The starting design was an antibody Fv set against a DUF6950 domain-containing protein from Paracoccaceae. CDR-H2 lay across a target helix, the loop after it and a nearby strand, while CDR-H3 and CDR-L3 met adjoining strands and loops.

Target: MAEGLNAYLARTWDRPFVWGECDCTLWVADWCAERWGQDPAASFRGRYSTQDEAEALTAGGLLETIRPFMGFLVEWTEARPGDVGVVMIDGRETAAIRTENGWAVKSLAGMGEANMPALAIWGS

Starting design: VH: QVELVQSGAEVKKPGESLKISCKGSGYTFTSYPIGWVRQAPGKGLEWMGIILPHFGFTRYSPSFQGQVTISADKSISTAYLQWSSLKASDTAMYYCARIVITAFTWYLDYWGQGTLVTVSS VL: DIALTQPASVSGSPGQSITISCTGTSSDVEQIGYVSWYQQHPGKAPKLMIYEDSKRPSGVSNRFSGSKSGNTASLTISGLQAEDEADYYCSSDGDRGHDQVFGGGTKLTVL

Numbering is sequential along each chain. Binder residues are marked VH or VL, and unmarked residues are the target's. VH L52, VH F55 and VH F57 covered a largely hydrophobic patch around L9, A10, W13 and M111, and VH R59 formed a salt bridge with D14. All structures and binding changes here are computational predictions, not experimental observations.

The first design changed A to L at VH position 103 and F to V at VH position 104. The alanine had grazed I89, S107 and L108, and the phenylalanine had rested on R92. Basically, the pair pushed predicted binding sharply upward and became the working design. The leucine packed against I89 and R92, with backbone hydrogen bonds to S107 and L108, while the valine touched little. Better filling by leucine seemed the likely reason, though neither mutation was tried alone.

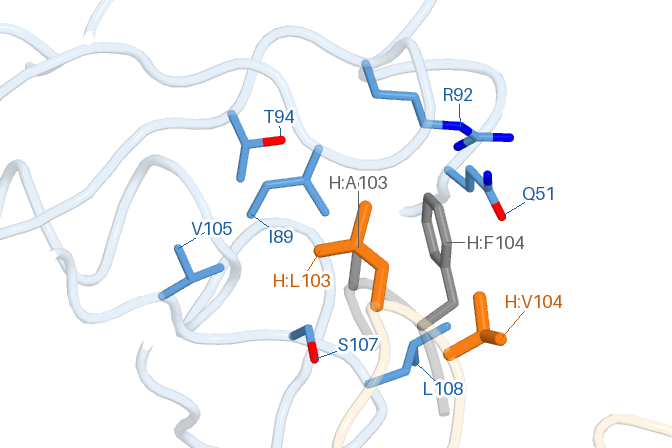
VH A to L at position 103 and F to V at position 104 near I89, R92 and L108, with old side chains gray, new ones orange and target residues blue. Each close-up shows one of several predicted models, with close polar atoms joined by dashes; the description keeps to bonds found in a majority of the models.

Next came F to M at VH position 57 and V to Y at VH position 104. The phenylalanine had covered L9, A10, W13 and M111, and the valine had brushed L108 and A109. This variant was predicted to bind far less avidly than the working design. It could not be placed reliably, so no contacts explained why.

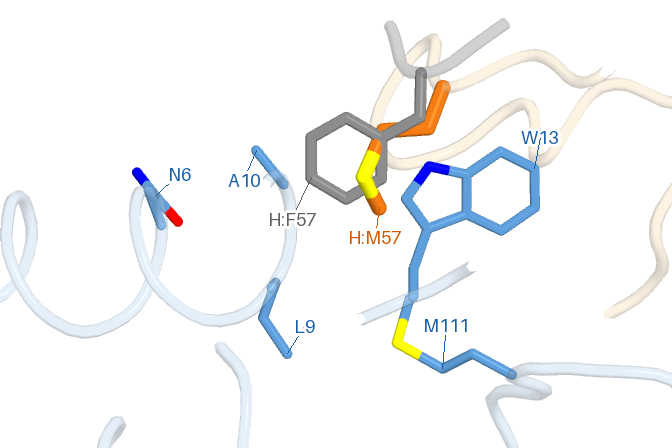
VH F to M at position 57, beside L9, A10, W13 and M111.

Another design made F to M at VH position 57 alone, removing the same ring from that patch. Set against the working design, its modelled binding was far inferior. Its placement was also uncertain, but methionine alone sufficed for a large loss, perhaps because a flexible chain replaces a flat ring poorly.

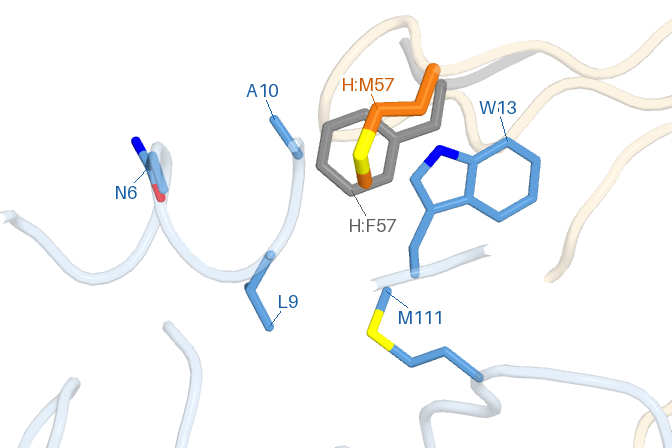
VH F to M at position 57, with N6, L9, A10, W13 and M111.

H to S at VH position 54 was paired with F to N at VH position 55. The histidine had touched N101 and hydrogen-bonded to E113, and the phenylalanine had lain against L9, M111 and E113. The computed result was much weaker binding. No dependable pose emerged, though losing both rings plausibly cost packing.

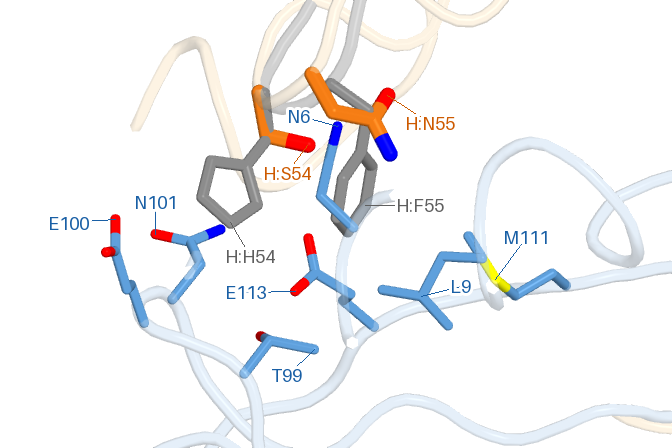
VH H to S at position 54 and F to N at position 55, overlaid on the earlier pose near L9, N101, M111 and E113.

F to L at VH position 57 put a branched side chain where the ring had met L9, A10, W13 and M111. Basically, it drove predicted binding steeply downward. Leucine kept A10 and W13 but lost L9 and M111, suggesting that this position needed reach as well as hydrophobicity.

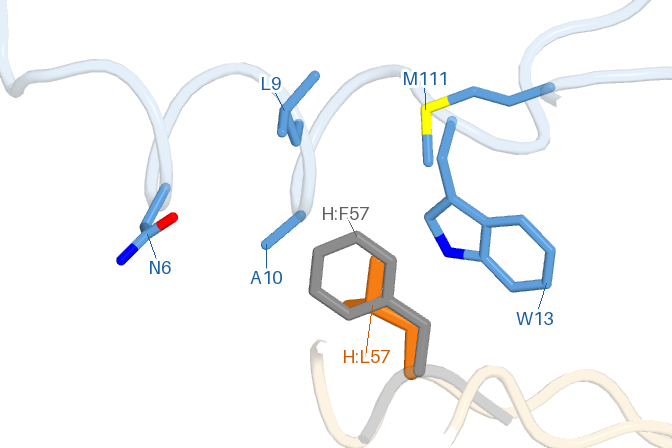
VH F to L at position 57, among L9, A10, W13 and M111.

F to N at VH position 57, on the same patch, came with G to R at VL position 97, where glycine had skimmed L108, A109 and G110. The variant was expected to bind much less avidly than the working design. Its pose was unresolved. A polar amide probably suited the patch badly, but the arginine's share was unknown.

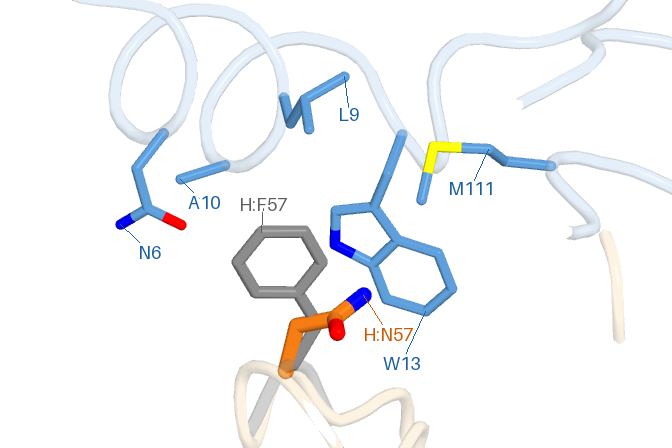
VH F to N at position 57, overlaid on the earlier pose beside L9, A10, W13 and M111.

The next design changed V to E at VH position 104 and G to P at VL position 97. Both old residues had made only glancing contact around L108 and A109. Compared with the working design, its predicted binding was superior, and both mutations were carried forward. The glutamate formed a salt bridge with R92, and the proline settled against D14 and P16, possibly also stiffening its loop. Either or both could have supplied the gain.

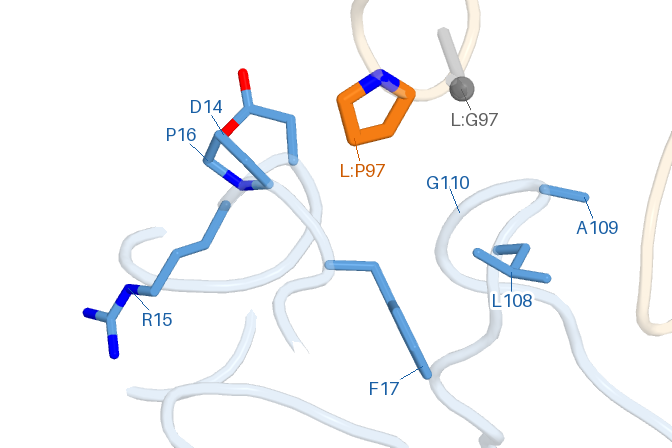
VL G to P at position 97, near D14, P16, A109 and G110.

W to L at VH position 106 replaced a tryptophan that had leaned on A109. Binding was computed to be tighter, and this became the working design. The leucine hardly reached A109, so the contacts did not explain the improvement.

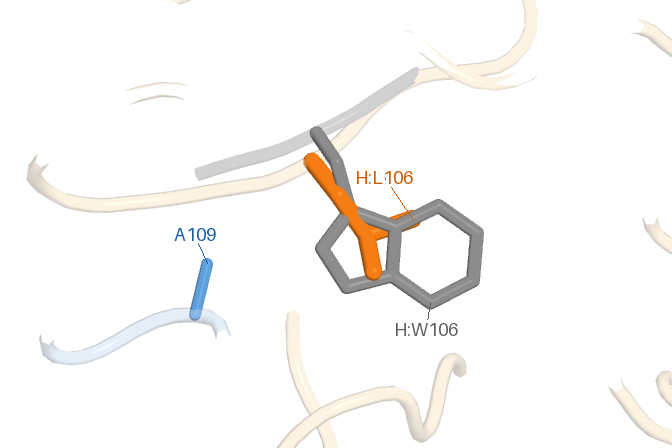
VH W to L at position 106, beside A109.

H to Y at VH position 54 came with H to N at VL position 98. The VH histidine had hydrogen-bonded to N101 and E113. The VL histidine had touched W13, D14 and G110 and bonded to the backbones of A109 and M111. Basically, predicted binding went nowhere, and the working design stayed. Tyrosine hydrogen-bonded to E100 instead, and asparagine kept both bonds to the target backbone, so comparable contacts may have stood in for the old ones.

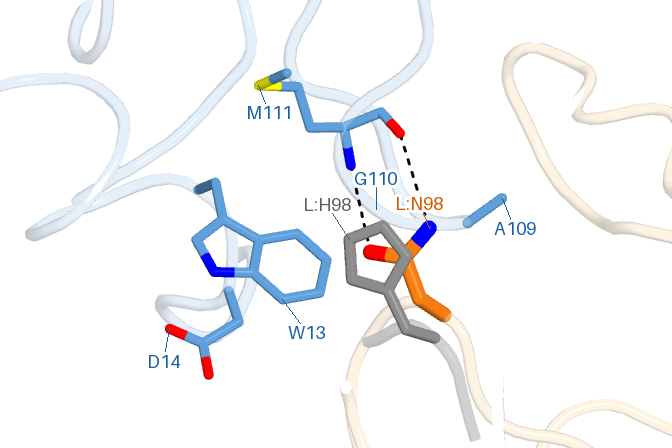
VL H to N at position 98, with W13, D14, A109, G110 and M111.

L to Q at VH position 52 was combined with P to L at VL position 97. The leucine had sat against W13, and the proline against D14 and P16. This variant was predicted to bind far less avidly than the working design. Glutamine still met W13, the new leucine traded P16 for A109 and G110, and VL E52 came close to the like-charged D90. Polarity beside W13, a looser loop or charge repulsion could each have contributed.

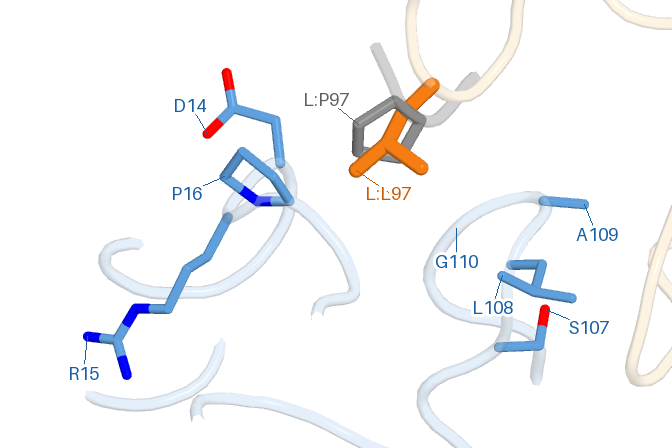
VL P to L at position 97, near D14, P16, A109 and G110.

H to R at VH position 54 replaced the histidine bonded to N101 and E113. Set against the working design, its computed binding was inferior. Arginine gained a salt bridge with E113, but the hydrogen bonds to N101 disappeared, including those from VH T30. The new charge pair apparently did not repay that loss.

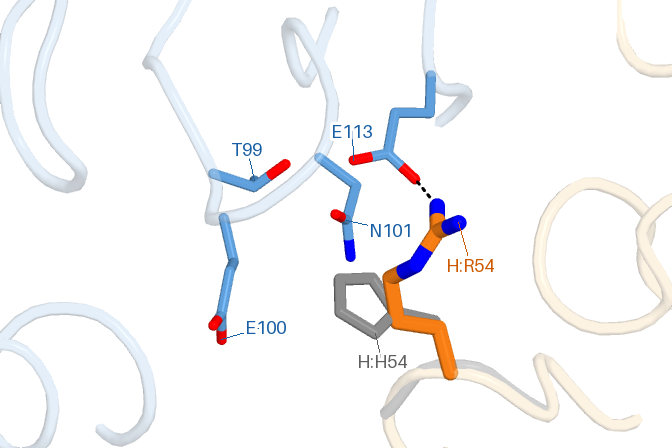
VH H to R at position 54, with T99, E100, N101 and E113.

T to V at VH position 58 altered a residue at the fringe of W13. The computed binding was essentially unaltered, and the mutation was not kept. Valine stayed equally peripheral, which probably explained the small effect.

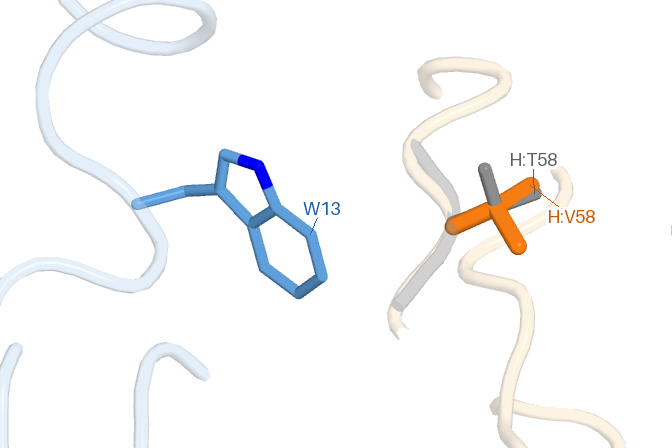
VH T to V at position 58, beside W13.

F to L at VH position 57 was then paired with E to S at VH position 104. The ring had spanned the hydrophobic patch, and the glutamate had paired with R92 and touched L108. Basically, these mutations pushed predicted binding downward. Leucine again missed L9 and M111, and serine gave up the salt bridge, so both were plausible causes.

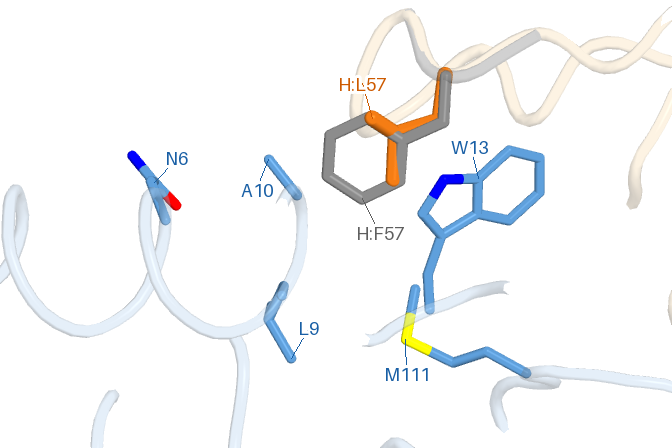
VH F to L at position 57, with L9, A10, W13 and M111.

H to R at VH position 54 came with P to A at VL position 97. The histidine had engaged N101 and E113, and the proline D14 and P16. The variant was expected to bind far less avidly than the working design. Arginine again gained the E113 bridge at the expense of the N101 bonds, while alanine lost the packing on D14 and P16. The drop exceeded that for arginine alone, suggesting that the proline mattered.

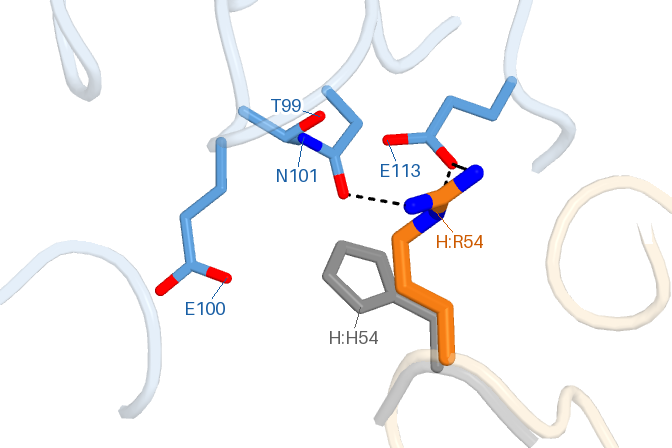
VH H to R at position 54, near E100, N101 and E113.

L to G at VH position 103 accompanied H to L at VL position 98. The leucine had packed against I89 and R92, and the histidine had sat among W13, D14 and A109 to M111. Against the working design, modelled binding was far inferior. There was no trustworthy pose, but stripping the VH side chain and removing a polar VL ring were both possible costs.

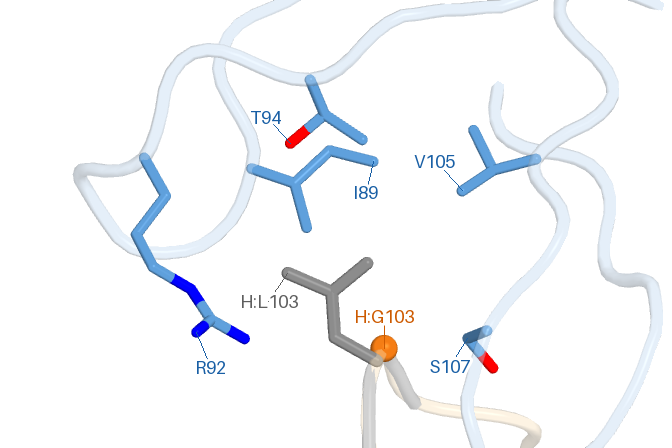
VH L to G at position 103, overlaid on the earlier pose near I89, R92 and S107.

T to Q at VH position 30 was paired with I to S at VH position 101. The threonine had hydrogen-bonded to N101, and the isoleucine had rested on G112. The calculation gave much weaker binding. Glutamine only grazed N101, serine made no lasting contact, and VL H98 lost its backbone bond to A109, suggesting that the interface had loosened in several places.

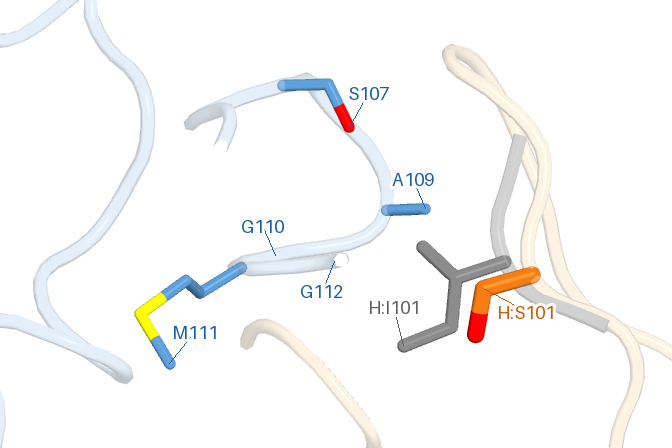
VH I to S at position 101, near A109, G110, M111 and G112.

The best design overall carried A to L at VH position 103, F to E at VH position 104, W to L at VH position 106 and G to P at VL position 97. It was predicted to bind far better than the start, with a confidently modelled interface.

Best design: VH: QVELVQSGAEVKKPGESLKISCKGSGYTFTSYPIGWVRQAPGKGLEWMGIILPHFGFTRYSPSFQGQVTISADKSISTAYLQWSSLKASDTAMYYCARIVITLETLYLDYWGQGTLVTVSS VL: DIALTQPASVSGSPGQSITISCTGTSSDVEQIGYVSWYQQHPGKAPKLMIYEDSKRPSGVSNRFSGSKSGNTASLTISGLQAEDEADYYCSSDGDRPHDQVFGGGTKLTVL

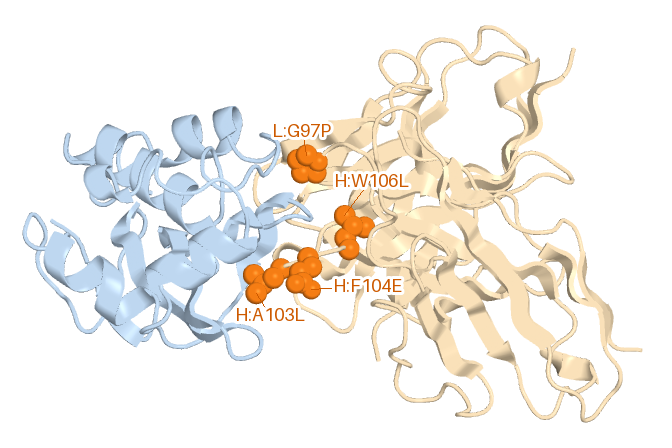
The whole final complex, target pale blue and binder pale orange, with side chains that differ from the start as orange spheres.

For this target, the predictions favored broad hydrophobic cover over L9, A10, W13 and M111. Phenylalanine at VH position 57 had the clearest support, with VH F55 and VH L52 alongside it and VH R59 pairing with D14. On evidence from paired mutations, they also favored leucine at VH position 103 against I89, an acid at VH position 104 facing R92, and proline at VL position 97 against D14 and P16. Leucine was preferred to tryptophan at VH position 106.

Around that core, the favored designs kept hydrogen bonds to N101 from VH T30 and VH H54, hydrophobic VH I101 on G112, and a polar residue at VL position 98 bonding to the target backbone. The predictions argued against smaller, more flexible or polar replacements on the hydrophobic patch, and against gaining a salt bridge at the price of existing hydrogen bonds.